# A nanobody against a Spartinivicinus UPF0149 family protein

The target is a UPF0149 family protein from Spartinivicinus: MSQSQLEGFIFAISCCPDSHIGNSWQHQVLPKVQLQDASSVSCQLIGILDDLFSHTQQQVLDLTYQLPINCIPDANAISNFLPSSSFHQWSLGFMRGYLLTYELWRSFLTAEDHQDFSTAVFILGFFADQTIAEEVCQENNLGNFTKFCLLLLTKIPEAIDTVNRFSLDLHHAITAIEAPSASRNR

The starting nanobody, numbered sequentially along its chain: QVQLVESGGGLVQAGGSLRLSCTASGRPKVIIEMAWFRQAPGKEREFLATVEVWFGMMYYMDSVKGRFTISRDKGKNTVYLQMDSLKPEDTAVYYCTAEYFLDTNSQYWGQGTQVTVSS

Predicted starting complex, target first:
């Protein structure tokens, strides 16, 4: 997993409370062979991953997370699908993390809120796979693929802000349920 | 204007199977997710299952998990609900819904198809 892909992955999983992600996400990022070398190097790698997770989650909950400066999309819309694109890698990592959290999001969001959330996820994940992106556009008769890609690029900052706000809501809801002295209200 | 058309409902004996289908047509907009709901007489509308278009990820309510299977037909904007091991309590009007990109205030619904499960 590239650094840009790791950053997108960690953003997606940091949107969910630690109690629902568990501790196995590091195994999604590191090969099992590296974890079997349970030396000071493996402990240092896990520590670095945990620090990146905590830092990213703090930015999400503070509503300040945005694309890393090295992941800013290319002005050429189609270049953002290339494996060499840092934004493509970030988008791919984001969608991999979203896969792990999909059921929690689907169970948490109301039907009305899910529309806004799924729109944001679609924008952020669109550049993860050109074949899927083209198929989706063809299925919906959108016409000019490049023009649609340019539109989506303009919406990325807003889409991230949307995910940040829903992540804060999710954290508040889960924390209220899991609080030892709180009674649940319906 | 968006249109959702369900089909495949009918009368079936308990333990039997039905396959519902729903085709979305209309606006040149991107479908993000398609879902099935049902409403039995005198009850509130119940969410059943959903499938999203990117990875084909699916989510099922516990009441139907293992018995119902949602799927989609790429290229046709069509979603299916395969219903197996049907019970009398599955008797309801079944509705298809679609969520569209950039249509933040609307969840579109079909007119529904009746499923009746006899003892």
């Amino acid at each position: 997993m590239s650094q840009s892909q790791l950053e997108g992955f960690i953003f997606a999983i940091s949107c969910c409370p630690d109690s629902h992600i568990g501790n196995s996400w590091q195994h999604q990022v590191l090969p099992k062979v590296q974890l079997q070398d349970a030396s000071s190097v493996s402990c240092q790698l896990i520590g670095i991953l945990d620090d990146l997770f905590s830092h990213t989650q703090q930015q999400v909950l503070d509503l300040t997370y945005q694309l890393p400066i090295n992941c800013i999309p290319d002005a050429n819309a189609i270049s953002n699908f290339l494996p060499s694109s840092s934004f493509h890698q970030w988008s791919l990592g984001f969608m991999r993390g979203y896969l792990l959290t999909y059921e929690l999001w689907r169970s948490f969001l109301t039907a009305e809120d899910h529309q806004d959330f799924s729109t944001a996820v679609f924008i952020l994940g669109f550049f993860a796979d050109q074949t899927i992106a083209e198929e989706v556009c063809q299925e919906n008769n959108l016409g000019n693929f490049t023009k649609f890609c340019l539109l989506l690029l303009t919406k990325i900052p807003e889409a991230i802000d949307t995910v940040n706000r829903f992540s804060l809501d999710l954290h508040h809801a889960i924390t209220a349920i899991e609080a030892p002295s709180a009674s649940r209200n319906r | 204007q968006v249109q959702l058309v369900e089909s495949g409902g009918g009368l079936v004996q308990a333990g039997g199977s039905l396959r519902l289908s729903c085709t979305a047509s209309g606006r040149p907009k991107v479908i993000i997710e398609m879902a099935w709901f049902r409403q039995a007489p005198g009850k509130e509308r119940e969410f059943l299952a959903t499938v999203e278009v990117w990875f084909g990820m699916m989510y099922y309510m516990d009441s139907v998990k293992g018995r119902f299977t949602i799927s989609r037909d790429k290229g046709k904007n069509t979603v299916y609900l395969q219903m197996d091991s049907l019970k009398p309590e599955d008797t309801a009007v079944y509705y298809c819904t679609a969520e569209y990109f950039l249509d933040t205030n609307s969840q579109y619904w079909g007119q529904g198809t009746q499923v009746t499960v006899s003892s």

Every structure and effect described here is computed, and nothing comes from a binding measurement.

## CDR2 and CDR1 against the target's helices

Does changing the binder's methionine 57 to phenylalanine help or hurt binding? Neither, by prediction. This CDR2 methionine rests against the target's Tyr98, Leu99 and Tyr102, and the ring meets the same residues, so the patch seems to accept either hydrophobic shape. The starting design remains the parent, the best design so far, on which the next step builds.

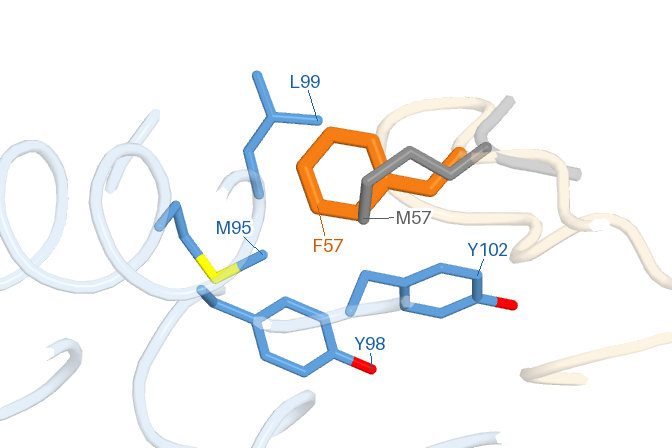
Methionine 57 to phenylalanine beside the target's Met95, Tyr98, Leu99 and Tyr102, with the old side chain gray, the new one orange and target residues blue. These views use one predicted model apiece and draw its polar contacts as dashes; the text counts only contacts that most of the models share.

Suppose someone claims that glutamate 33 to aspartate, in CDR1, makes a better binder. Do you agree? The prediction disagrees: the two are about equal. Glu33 hydrogen-bonds to the target's Tyr102 and forms a salt bridge with Arg106. The shorter aspartate gives up both and only grazes His114 and Ser118, while the binder's Trp54 gains the target's Val136. Those particular bonds appear dispensable here, and the parent stays.

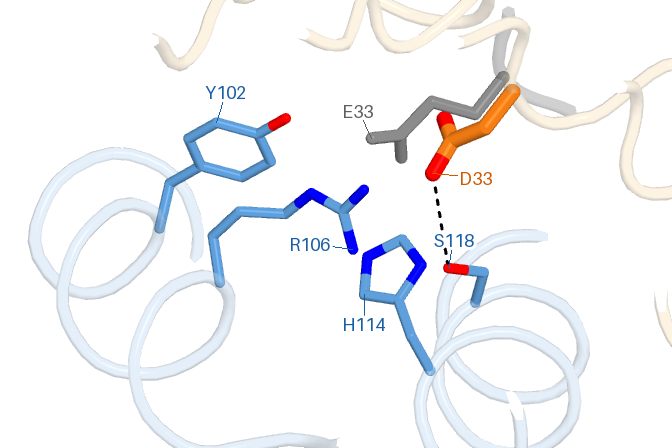
Glutamate 33 to aspartate, with the target's Tyr102, Arg106, His114 and Ser118.

Next door, does isoleucine 32 to phenylalanine give a tighter or a looser binder? Looser, the model predicts. Ile32 nestles against the target's Ser118, Thr119 and Phe122, whereas the variant cannot be placed reliably on the target. A ring may be too bulky for this spot, and isoleucine is kept.

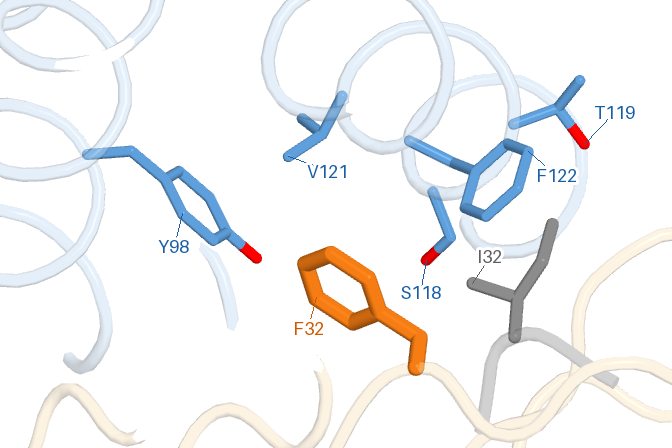
Isoleucine 32 to phenylalanine near the target's Ser118, Thr119 and Phe122.

How is binding affected by isoleucine 32 to tyrosine? Negatively, in the prediction. A hydroxyl could in principle bond to the target's Ser118 or Thr119, but again no dependable binding arrangement emerges. Both rings fare worse, which suggests a preference for a compact side chain, so Ile32 stays.

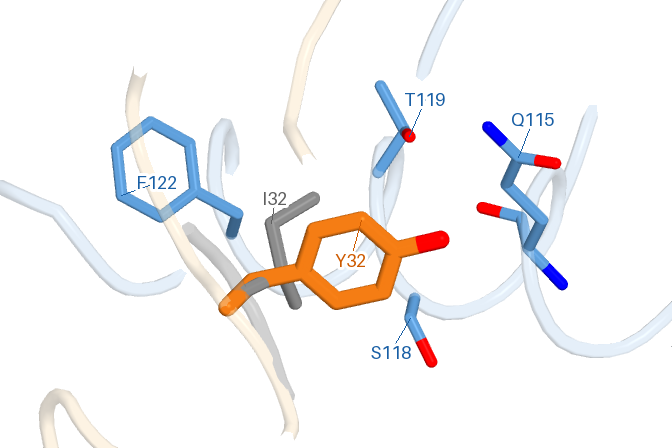
Isoleucine 32 to tyrosine near the target's Gln115, Ser118, Thr119 and Phe122.

## CDR3 around the target's Gln115

Is a variant with both glutamate 99 to tyrosine and asparagine 105 to serine a poorer binder than the parent? No, it is predicted to be a better one. Glu99 hydrogen-bonds to the target's His114 and Ser118 and touches Gln115; the tyrosine instead lies against His114. Asn105 has no lasting contact, and the serine just brushes Gln115.

Meanwhile, the binder's Glu33 switches its hydrogen bond from the target's Tyr102 to His114, and Trp54 gains the target's Val136. Removing an acid near Glu33 may ease repulsion, but neither substitution is tried alone, so the credit cannot be divided. Both enter the new parent.

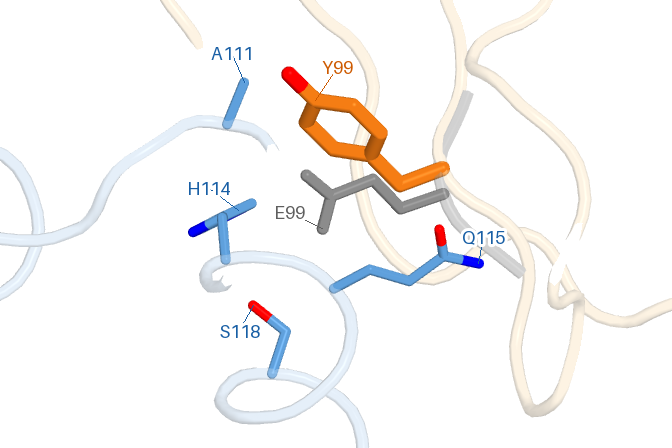
Glutamate 99 to tyrosine, with the target's Ala111, His114, Gln115 and Ser118.

Does the binder's leucine 102 to serine help or hurt? It is predicted to help. The leucine only skims the target's Thr119 and Lys155, and the serine holds no steady contact. Elsewhere, the binder's Pro28 gains the target's Asn141, Phe101 reaches Lys155, and Gln107 hydrogen-bonds to Gln115. The binder's Val30 loses Asn140, and Asp103 loses its backbone bond to Gln115. Perhaps shedding an underused hydrophobic group lets the loop settle better. Ser102 is carried forward.

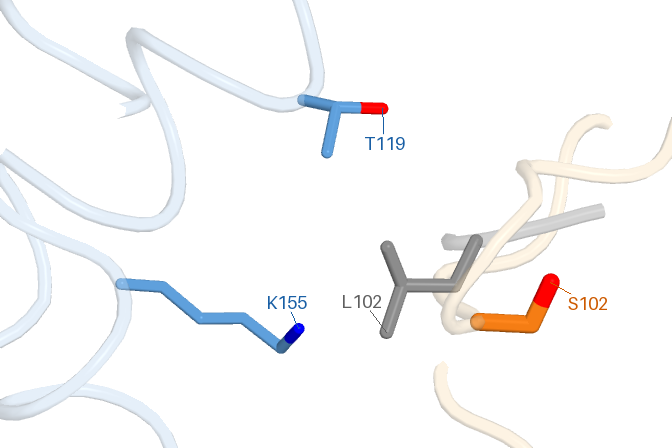
Leucine 102 to serine, with the target's Thr119 and Lys155.

## The rim and the polar patch near the target's Arg106

Would you agree that methionine 58 to proline, in CDR2, makes a better binder? The model rates it about equal. Either residue merely grazes the target's Tyr102. The binder's Met57 gains a backbone hydrogen bond to that tyrosine and Trp54 meets the target's Met95, but Glu33 loses its bond to His114. These shifts may cancel, and the parent is unchanged.

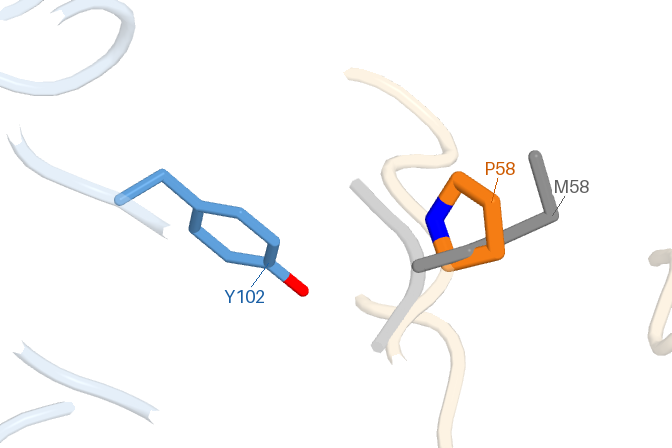
Methionine 58 to proline beside the target's Tyr102.

Is binding tighter or looser with lysine 29 to arginine, in CDR1? Neither; predicted affinity is about the parent's. Lysine brushes the target's Asn140, and arginine brushes Leu142 as well. Exchanging positive side chains at the rim appears to matter little, so Lys29 remains.

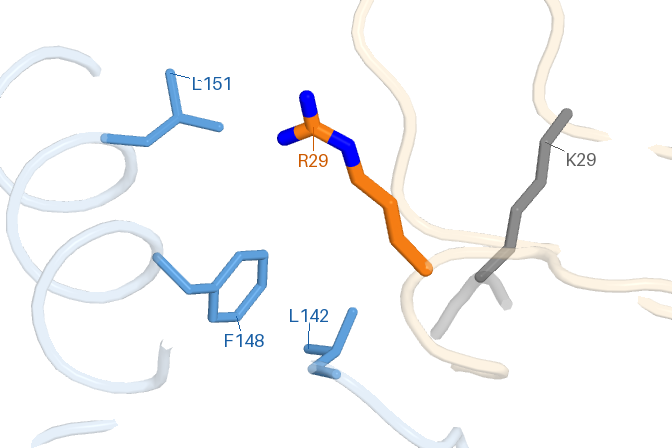
Lysine 29 to arginine near the target's Leu142, Phe148 and Leu151.

What does glutamate 33 to leucine do to binding? It is predicted to weaken it severely. In this parent, Glu33 pairs with the target's Arg106 and hydrogen-bonds to His114 and Ser118. Leucine can do none of this, and the model finds no trustworthy placement for the variant. Since aspartate is tolerated in the starting design, the likely need is for an acidic or polar group, more than for one exact salt bridge. Glu33 is retained.

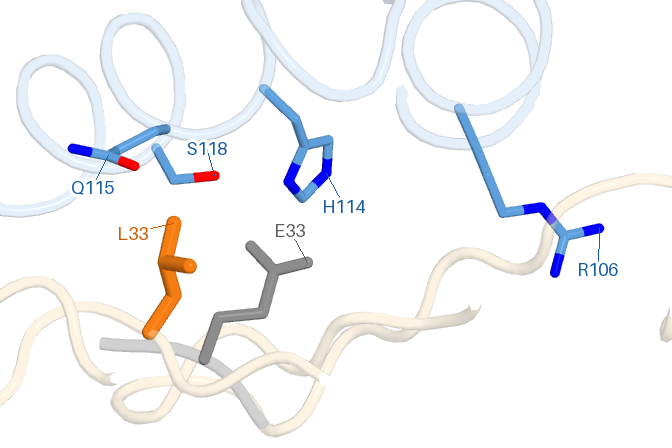
Glutamate 33 to leucine, with the target's Arg106, His114, Gln115 and Ser118.

## CDR3 and CDR2 around the target's Phe122

Does phenylalanine 101 to leucine make a poorer binder? Yes, by prediction. This CDR3 ring lies among the target's Thr119, Phe122, Ile123, Phe148, Leu152 and Lys155, and leucine no longer reaches Leu152 or Lys155. The hydrogen bond to the target's Gln115 also passes from the binder's Gln107 to the backbone of Tyr100. The smaller side chain probably underfills a largely hydrophobic pocket, so Phe101 stays.

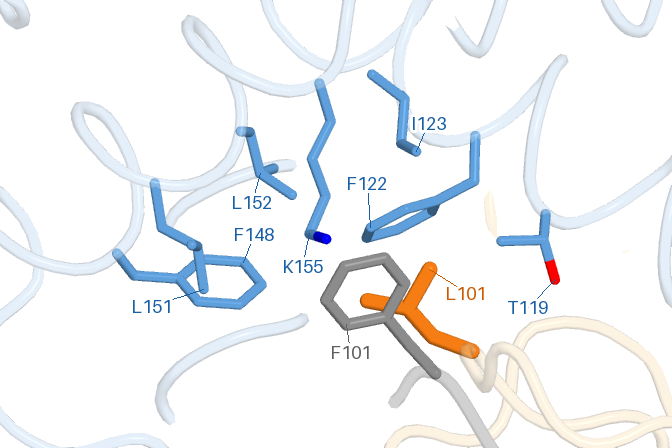
Phenylalanine 101 to leucine among the target's Thr119, Phe122, Ile123, Phe148, Leu152 and Lys155.

Does glycine 56 to asparagine, in CDR2, help or hurt? It helps, according to the model. Neither residue keeps contact with the target, so direct contacts do not explain the gain. The binder's Trp54 shifts from the target's Gly125, Phe126 and Ile132 toward Glu135, while Glu52 gains a salt bridge to Arg106 and Val30 regains Asn140. Asparagine, less flexible than glycine, may favor a different loop shape. It joins the parent.

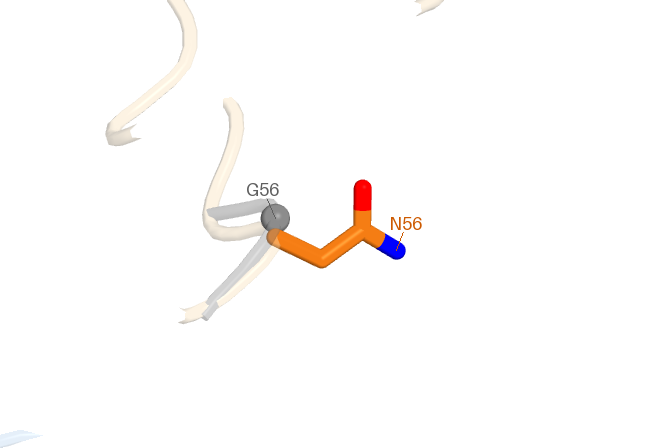
Glycine 56 to asparagine, with no target residue near enough to be drawn.

Here is another claim: phenylalanine 101 to tyrosine improves on the parent. Do you agree? The prediction says it binds worse. Tyrosine keeps the target's Thr119, Ile123, Phe148 and Leu152 but loses Phe122 and Lys155. The binder's Trp54 moves from the target's Glu135 to Phe126 and Ala133, and the contacts just gained by Val30 and Glu52 disappear. The hydroxyl finds no bonding partner and may push the ring out of place. Phe101 is kept again.

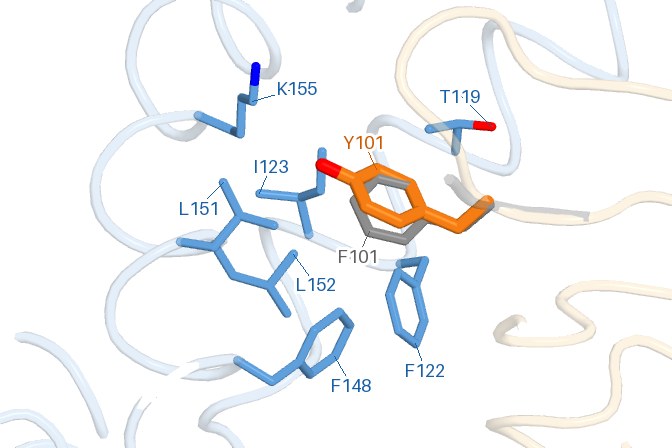
Phenylalanine 101 to tyrosine among the target's Thr119, Phe122, Ile123, Phe148, Leu152 and Lys155.

Does tryptophan 54 to tyrosine, in CDR2, give a tighter or a looser binder? Tighter, in the model. The parent's tryptophan lies against the target's Phe122, Glu135, Val136 and Glu139. Tyrosine keeps Phe122, settles among Gly125, Phe126, Ile132 and Ala133, and hydrogen-bonds to the backbone of Gly125, Phe126 and Asp129. Nearby, the binder's Phe55 takes over from Met57 against the target's Tyr98.

The slimmer ring seems to suit this site, where a helix runs into a loop and backbone groups are available to a hydroxyl. Tyr54 is carried forward.

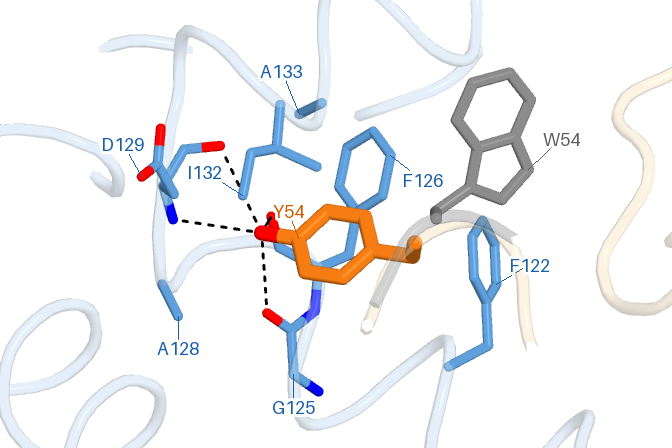
Tryptophan 54 to tyrosine, with the target's Phe122, Gly125, Phe126, Asp129, Ile132 and Ala133.

## The CDR1 edge and the base of CDR2

How is binding affected by proline 28 to threonine together with glutamate 52 to isoleucine? Very negatively, the model predicts. Pro28 lightly touches the target's Asn140, Asn141 and Leu142, and threonine grazes only Asn140. Ile52 still lies against the target's Tyr98 and Tyr102 but lacks the hydrogen bonds that Glu52 makes to Tyr98 and Ser118.

The binder's Glu33 and Thr50 gain the target's Tyr102, and Phe47 gains Arg106, but Val30 loses Phe148, Tyr54 loses Ala133 and Phe55 loses Tyr98. The missing glutamate bonds are a plausible cause, though the pair is never separated. Neither substitution is kept.

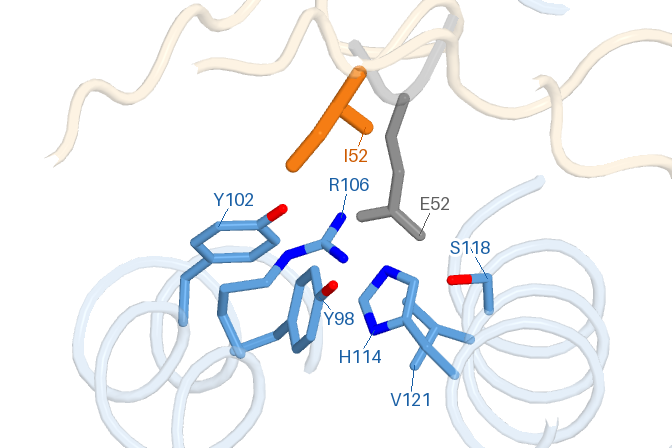
Glutamate 52 to isoleucine, with the target's Tyr98, Tyr102, Arg106 and Ser118.

Is the proline 28 to valine variant a poorer binder than the parent? No, it is predicted to be equivalent. Valine skims the target's Asn140 and Leu142, dropping Asn141, and the binder's Lys74 gains a salt bridge to the target's Glu135. This tolerance hints that position 52 drives the previous loss, although valine is not threonine. The parent stands.

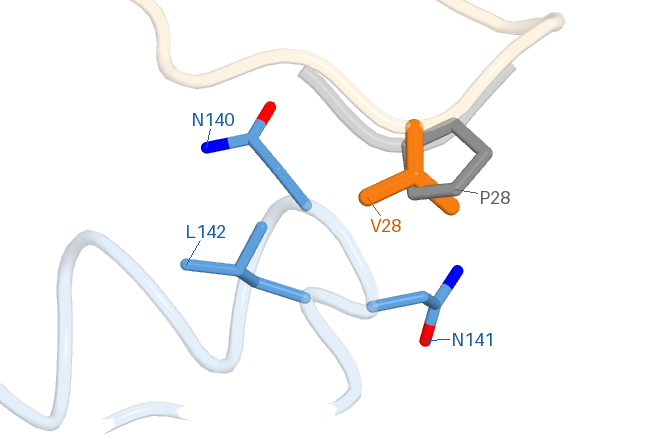
Proline 28 to valine beside the target's Asn140, Asn141 and Leu142.

## What this target wants

The best design overall carries tryptophan 54 to tyrosine, glycine 56 to asparagine, glutamate 99 to tyrosine, leucine 102 to serine and asparagine 105 to serine. It is predicted to bind far better than the starting nanobody, with a confidently modelled interface.

Its sequence is: QVQLVESGGGLVQAGGSLRLSCTASGRPKVIIEMAWFRQAPGKEREFLATVEVYFNMMYYMDSVKGRFTISRDKGKNTVYLQMDSLKPEDTAVYYCTAYYFSDTSSQYWGQGTQVTVSS

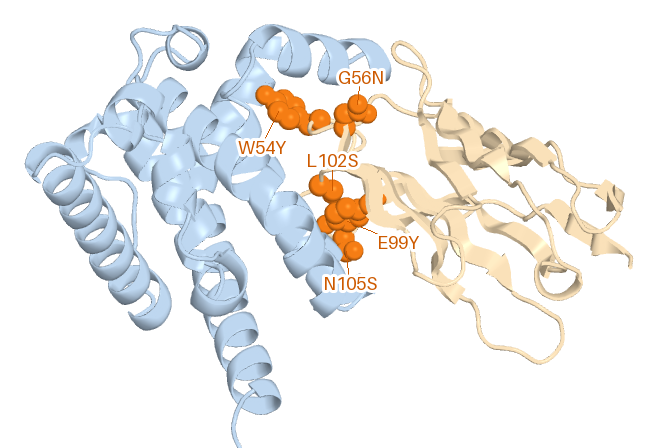
The final complex, with the target pale blue, the binder pale orange and the side chains that differ from the start as orange spheres.

The predictions favor surrounding the target's Phe122 with well-fitted side chains: a compact isoleucine at binder position 32, phenylalanine at 101, and a tyrosine at 54 that also bonds to the target's backbone. The binder's Val30 and Phe55 extend this hydrophobic core, and position 57 accepts methionine or phenylalanine.

Beside that core, they favor polar partners: an acid at binder position 33 near the target's Arg106, His114 and Ser118, and probably glutamate at 52. The binder's Tyr99, introduced along with Ser105, ends up hydrogen-bonded to the target's Gln115 backbone and Thr119, while framework Arg72 pairs with the target's Glu139. Asparagine at binder position 56 and serine at 102 are preferred without touching the target steadily, and 28, 29 and 58 tolerate the single substitutions tried.

The predictions argue against aromatic rings at binder position 32, leucine at 33, leucine or tyrosine at 101, and threonine at 28 combined with isoleucine at 52.